# Side-chain swaps in a nanobody against a bacterial BFN domain

The target, a bacterial BFN domain-containing protein: MQEMVIYGVSFDLVGKQPIVLLKTADGNKFLPIWIGHPEAAAILMKLQGASTPRPMTHDLVTDMLGQLDAQVVRITVTELKENTFFASITVQQDGSEIEIDSRPSDAIALAVRAEAPIFAADDVIEESAIEFEGEEVNEEEIVSEFKQFLEHVTPDEFAEAEGEEET

The starting nanobody: EVQLVESGGGTVQPGGSLRLSCEVSGTSVIILSKGWDRQAPGKQRELVATIYVNGRKIYADSVKGRFAISRDKDKNTVYLEMNNLKPEDTAVYYCDVSLFYVGGVESSRSWGQGTQVTVSS

Modelled complex:
Amino acid sequence: MQEMVIYGVSFDLVGKQPIVLLKTADGNKFLPIWIGHPEAAAILMKLQGASTPRPMTHDLVTDMLGQLDAQVVRITVTELKENTFFASITVQQDGSEIEIDSRPSDAIALAVRAEAPIFAADDVIEESAIEFEGEEVNEEEIVSEFKQFLEHVTPDEFAEAEGEEET
Amino acid sequence: EVQLVESGGGTVQPGGSLRLSCEVSGTSVIILSKGWDRQAPGKQRELVATIYVNGRKIYADSVKGRFAISRDKDKNTVYLEMNNLKPEDTAVYYCDVSLFYVGGVESSRSWGQGTQVTVSS
């Protein structure tokens, strides 16, 4: 398992769906994950620091876990099977860990809310990640690039849900 | 910058087969997908096939079951195997990539110079 950071969110013009791009925290490997429009918006809104008058779905889930004295301690992108990524949300309750199957998009949306670390299995990275020989990027720069992107992204890029989602 | 080197075009009879190749290289870019577009005379360019880095494949309806896209991760090469070729497959075929530049968060597309495929009796 390797720790990942969110490098960026992009829009796949061919598949007409958002991509969240994860980067190995201590390396130059990039893992693109195709996600749905609502989940991309949920991730971006939290990273942007935006608030809404009513809790969005992922905010509600976070509140529900808190009311049950449960805490998201990590999420892991666990496997790629038939071109679909799988994830696990690890929740701690009463000294026990509970593993919940999830789409990576939802798991990431919860991880950013819980400020929990994101991981990916080594074989997922080996199979799907892009190696890049270039300059290192730190976490503060990644967050700053997200905020700049959010100030300039057009809402139409994330408003339509077309095609099949791949998570 | 990205470089796209296409090969494998030519002339075949109807029902024949061809294999297109594209070697993709670049610096300061992350390549999200590799694929093929085509443009027939007097027509608009259309998507033929794309393979994403996660292995997902997309095909145009007109080529499903006849064309197969594949890749060689070690050589950064994408292939298009074209079987049961028909006269309507006659076009210039362009290798394309979806990519983004390191330090940016938006994707873009680049195309090669194209290779001619002609299907005639």

The site centered on target strands bearing Y7 to D12, I19, L21, F30, P32 and W34. Around them lay loop residues, including L13 to G15, I130 and F132, and helical residues such as S128 and E145.

Every structure and binding effect described here was computed, and none was measured. Each mutant was compared with its parent, the best design up to that point. Numbering runs sequentially along each chain rather than by an antibody scheme.

## R to T at position 56

The first mutant changed R to T at position 56, in CDR2. The starting nanobody had no reliable pose, so its residues had no assignable contacts. The modelled interface was less stable after the swap. The pose stayed uncertain, leaving the loss unexplained, and the parent was kept.

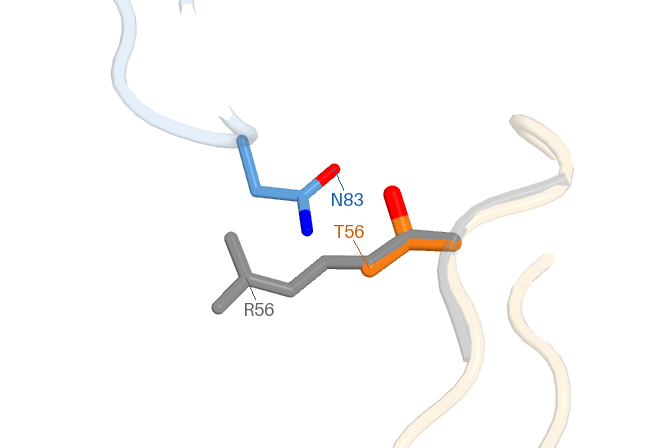
R to T at position 56 near target N83, with the old binder laid onto the new pose, the old side chain gray, the new orange and target residues blue. The close-ups each come from a single predicted structure, whose polar contacts are dashed; some don't hold up in repeat predictions, and the text doesn't count them.

## G to D at position 55, F to L at position 100

This mutant paired G to D at position 55 in CDR2 with F to L at position 100 in CDR3. Predicted affinity held roughly steady. Neither an added charge nor a smaller hydrophobic side chain brought a settled pose, and the pair was dropped.

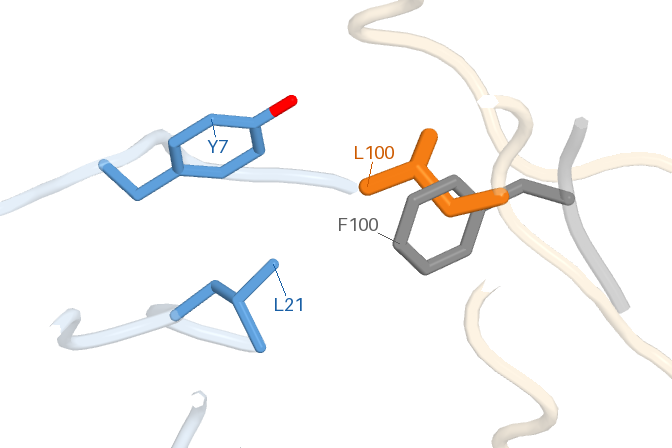
F to L at position 100, with target Y7 and L21.

## F to Y at position 100, V to N at position 105

Two CDR3 side chains became more polar: F to Y at position 100 and V to N at position 105. The mutant showed a predicted loss in affinity and was discarded. With no dependable pose, neither swap could be singled out.

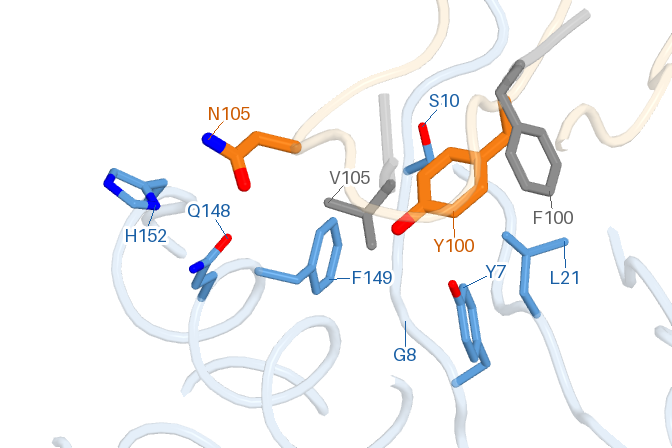
F to Y at position 100 and V to N at position 105, with target Y7, G8, S10 and L21.

## V to A at position 53

V to A at position 53 trimmed two methyl groups from CDR2. The computed effect on binding was about neutral. The binder's placement remained doubtful, and V was retained.

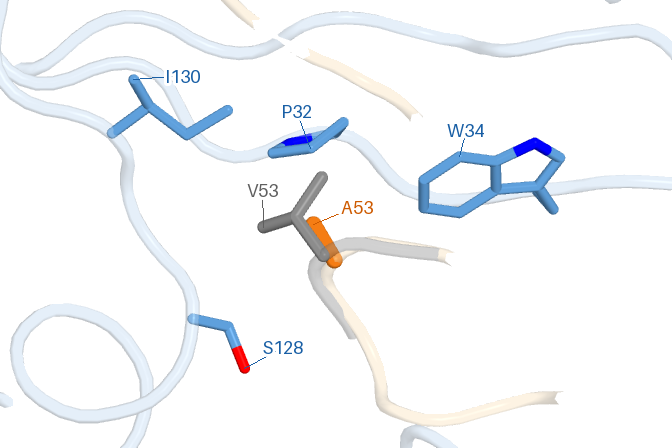
V to A at position 53, with target P32, W34, S128 and I130.

## I to M at position 31, L to D at position 32

In CDR1, I to M at position 31 came with L to D at position 32. Grafting both onto the parent loosened its predicted grip, and they were set aside. A charge in place of a hydrophobic side chain may have been costly, but there was no firm pose to check this against.

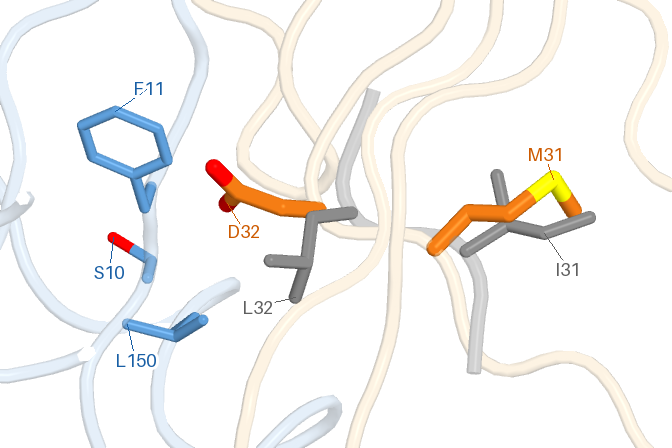
I to M at position 31 and L to D at position 32 near target S10, F11 and L150, with the old binder laid onto the new pose.

## S to N at position 98, G to T at position 104

S to N at position 98 and G to T at position 104 both altered CDR3. The mutant ranked above the parent as a predicted binder and replaced it. A credible pose now emerged, with N98 hydrogen-bonded to target D12 and T104 making no consistent contact. The amide may have anchored the loop, or threonine may have stiffened it, but their shares could not be separated.

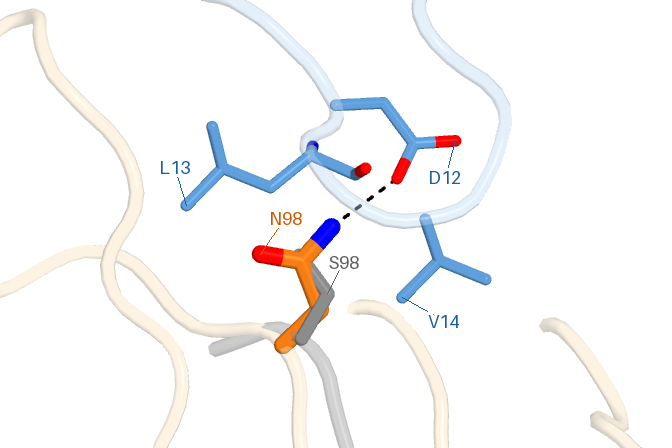
S to N at position 98, with target D12, L13 and V14.

## L to R at position 32

Binder L32, which rested against target P32, underwent a swap of L to R at position 32. The modelled interface became far less stable, and L stayed. The pose was no longer reliable. Together with the earlier D mutant, this suggested that the spot tolerated charge of either sign poorly.

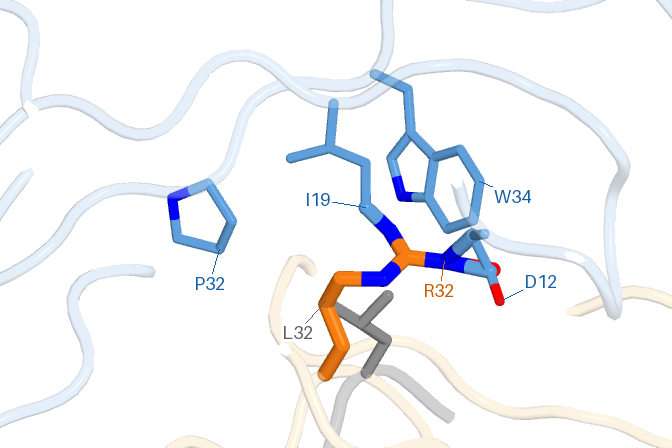
L to R at position 32, with target D12, I19, P32 and W34.

## T to L at position 50

T to L at position 50 replaced a CDR2 residue lying against target V14. Predicted affinity was about unchanged, so the parent stood. L50 only grazed V14. Binder L32 gained packing on target I19 and W34, while Y52 lost its packing on target D12, among other exchanges that apparently cancelled.

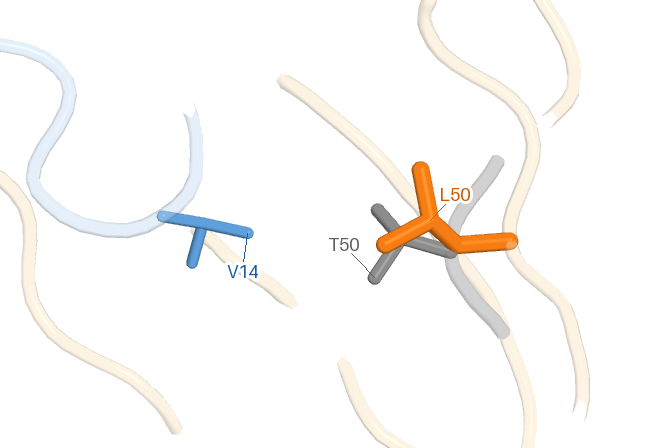
T to L at position 50, with target V14.

## G to D at position 26, N to A at position 54

G to D at position 26 accompanied N to A at position 54. G26 had brushed target E133, and N54 had lightly touched target W34, L80, N83, F85 and S128. Predicted affinity fell, and both swaps were dropped. The pose became uncertain. Repulsion from E133 and loss of the amide were both possible causes.

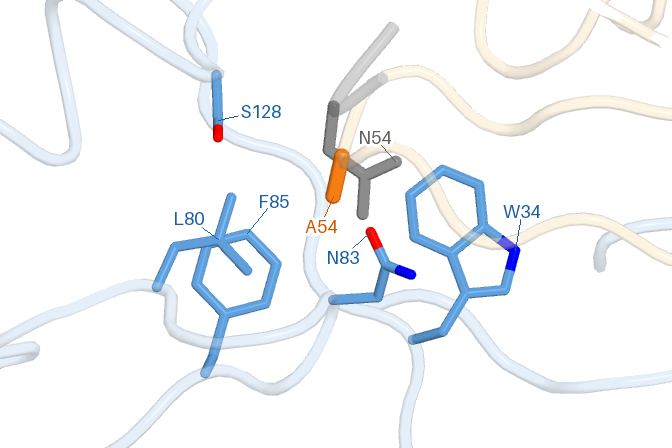
N to A at position 54, with target W34, L80, N83, F85 and S128.

## I to V at position 30, E to I at position 106

This mutant combined I to V at position 30 with E to I at position 106. I30 had packed against target F30 and I130, whereas E106 had skimmed target S10. The computed effect on binding was negative, and the parent remained. No trustworthy pose survived. Valine may have underfilled the hydrophobic patch, though the second swap could also have been responsible.

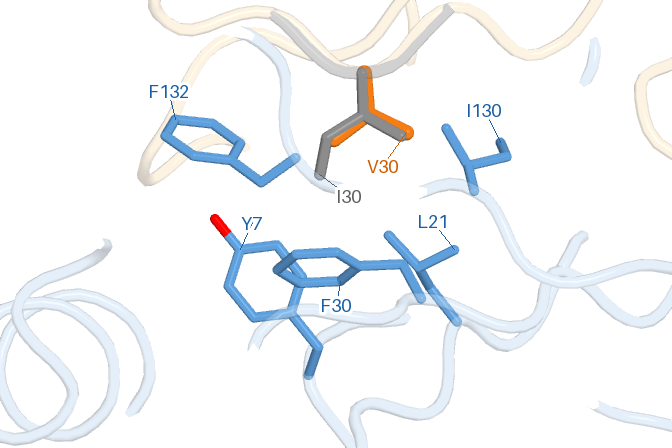
I to V at position 30 with target L21, F30, I130 and F132, the mutant laid onto the earlier design's pose.

## V to H at position 53

V to H at position 53 changed a residue nestled against target P32 and I130. The swap greatly tightened the predicted grip and was carried forward. H53 kept both contacts, added target W34 and hydrogen-bonded to the backbone of target S128. Binder L32 also gained packing on target D12, I19 and W34, although two CDR3 backbone hydrogen bonds disappeared. Imidazole probably suited this spot because it offered both a flat face and a polar edge.

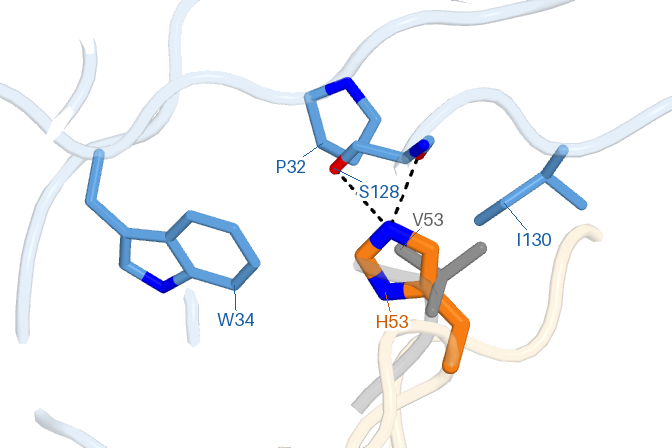
V to H at position 53, with target P32, W34, S128 and I130.

## T to A at position 104

T to A at position 104 shortened a residue that scarcely reached target E145. The mutant ranked far below the parent as a predicted binder and was discarded. The A104 backbone hydrogen-bonded to target S10 and E145, but binder V102 and V105 lost contacts with target Y7, and S107 with target L13. Threonine may therefore have served mainly to shape CDR3.

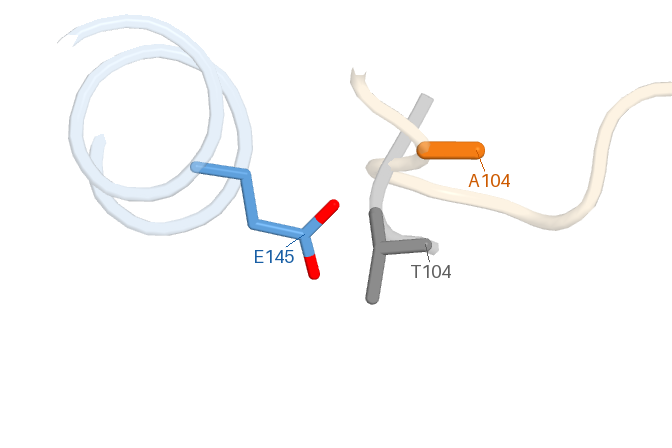
T to A at position 104, with target E145.

## F to Y at position 100

F to Y at position 100, now alone, added a hydroxyl to a ring packed against target L21. The modelled interface was much less stable, and the swap was not kept. Y100 still met L21 and hydrogen-bonded to target S10. However, the CDR3 backbone bonds to target Y7 rearranged, and binder L32 lost target D12 and I19. The new hydrogen bond seemingly did not repay the disturbance.

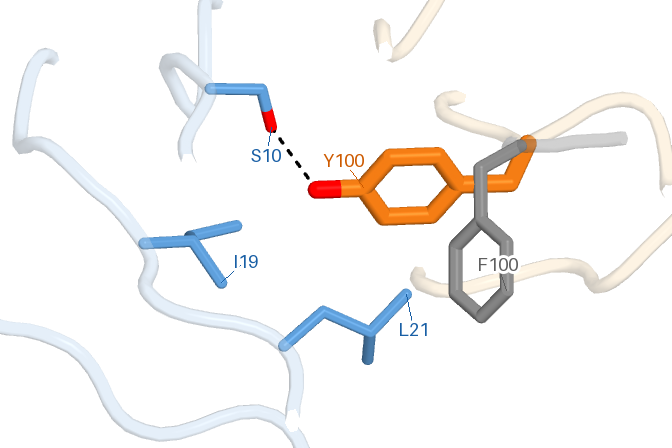
F to Y at position 100, with target S10, I19 and L21.

## F to I at position 100

F to I at position 100 exchanged the same ring on target L21 for a branched aliphatic group. Predicted affinity rose, and this mutant became the parent. I100 lay against target S10, while binder I30 took up L21 and V102 packed on target Y7. Binder S107 lost a hydrogen bond to S10. The smaller side chain plausibly let its neighbors settle closer, although L here had brought no gain in the earlier double mutant.

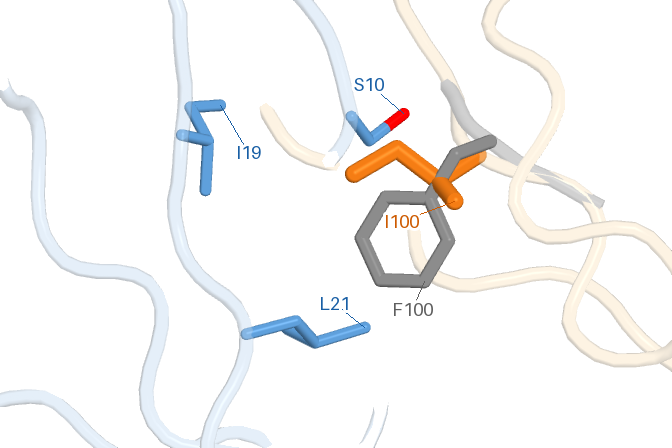
F to I at position 100, with target S10, I19 and L21.

## I to F at position 30

I to F at position 30 enlarged a residue touching target L21, F30 and I130. The mutant showed near parity in predicted affinity, so I stayed. The ring kept those partners and reached target F132. Losses elsewhere, including binder L32 on target P32 and V102 on target Y7, may have offset the extra packing.

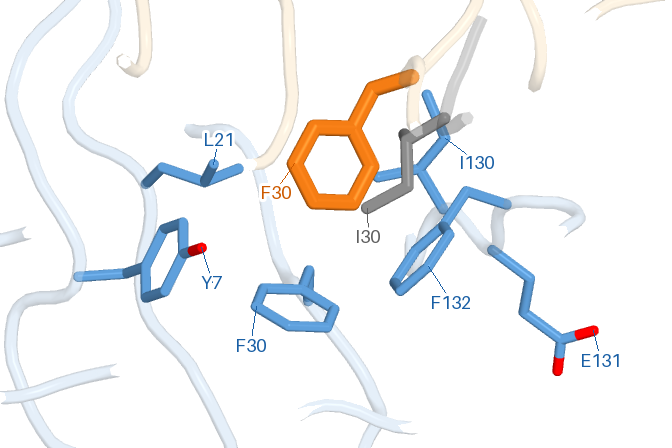
I to F at position 30, with target L21, F30, I130 and F132.

## H to V at position 53

H to V at position 53 restored the original residue. In this parent, H53 packed against target W34, S128 and I130 and hydrogen-bonded to both the backbone and side chain of S128. The computed effect on binding was negative, and H was retained. V53 kept all three packing partners but neither hydrogen bond, which pointed to those bonds as histidine's advantage.

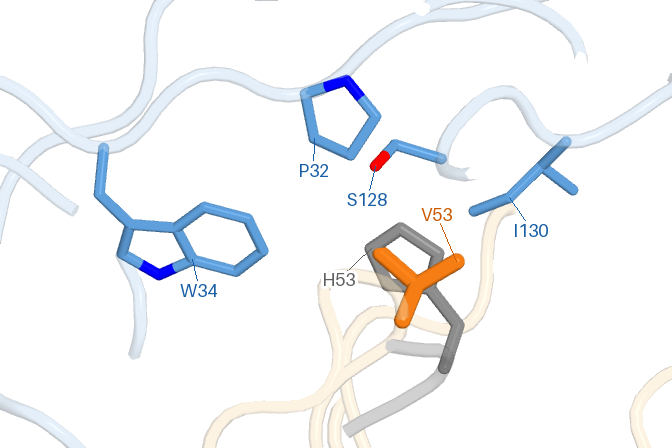
H to V at position 53, with target P32, W34, S128 and I130.

## N to Y at position 98, T to M at position 104

N to Y at position 98 was paired with T to M at position 104. N98 had hydrogen-bonded to target D12 and packed on target V14, while T104 had just touched target E145. Grafting the pair greatly loosened the predicted grip, and the parent stood. Y98 bonded to the backbone of target F11 and D12, and M104 grazed target Y7. The pose shifted, and binder L32 lost target D12, I19 and W34. Either larger side chain could have displaced it.

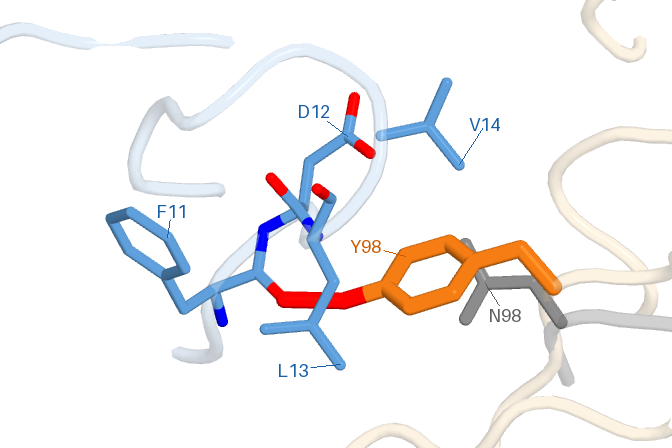
N to Y at position 98, with target F11, D12, L13 and V14.

## What the target favored

The best design carried H53, N98, I100 and T104. It had a confidently modelled interface and was predicted to bind far better than the start.

Its sequence: EVQLVESGGGTVQPGGSLRLSCEVSGTSVIILSKGWDRQAPGKQRELVATIYHNGRKIYADSVKGRFAISRDKDKNTVYLEMNNLKPEDTAVYYCDVNLIYVGTVESSRSWGQGTQVTVSS

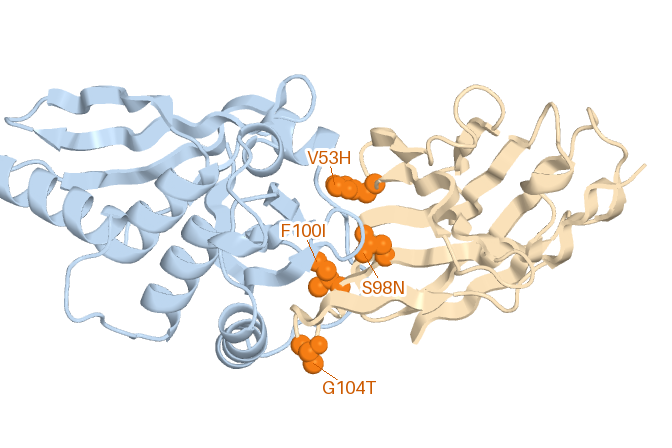
The whole final complex, with the target pale blue, the binder pale orange and side chains that differ from the start as orange spheres.

The predictions favored hydrophobic side chains in CDR1: I or F at position 30 against target L21, F30 and I130, and L at position 32 against target I19, P32 and W34. In CDR2 they favored H at position 53, which both packed and hydrogen-bonded to target S128. Binder Y52 and N98 supplied hydrogen bonds to target D12.

In CDR3 they favored a compact aliphatic residue, I, at position 100, and T at position 104 despite its scant contact. Binder V102, V105, S107 and R109 covered the target from Y7 to V14 through packing and hydrogen bonds involving backbone atoms.

They disfavored charge at position 32, tyrosine at 100, alanine at 104, and bulkier residues at 98 and 104 together. A new hydrogen bond was not enough when established contacts were lost around it.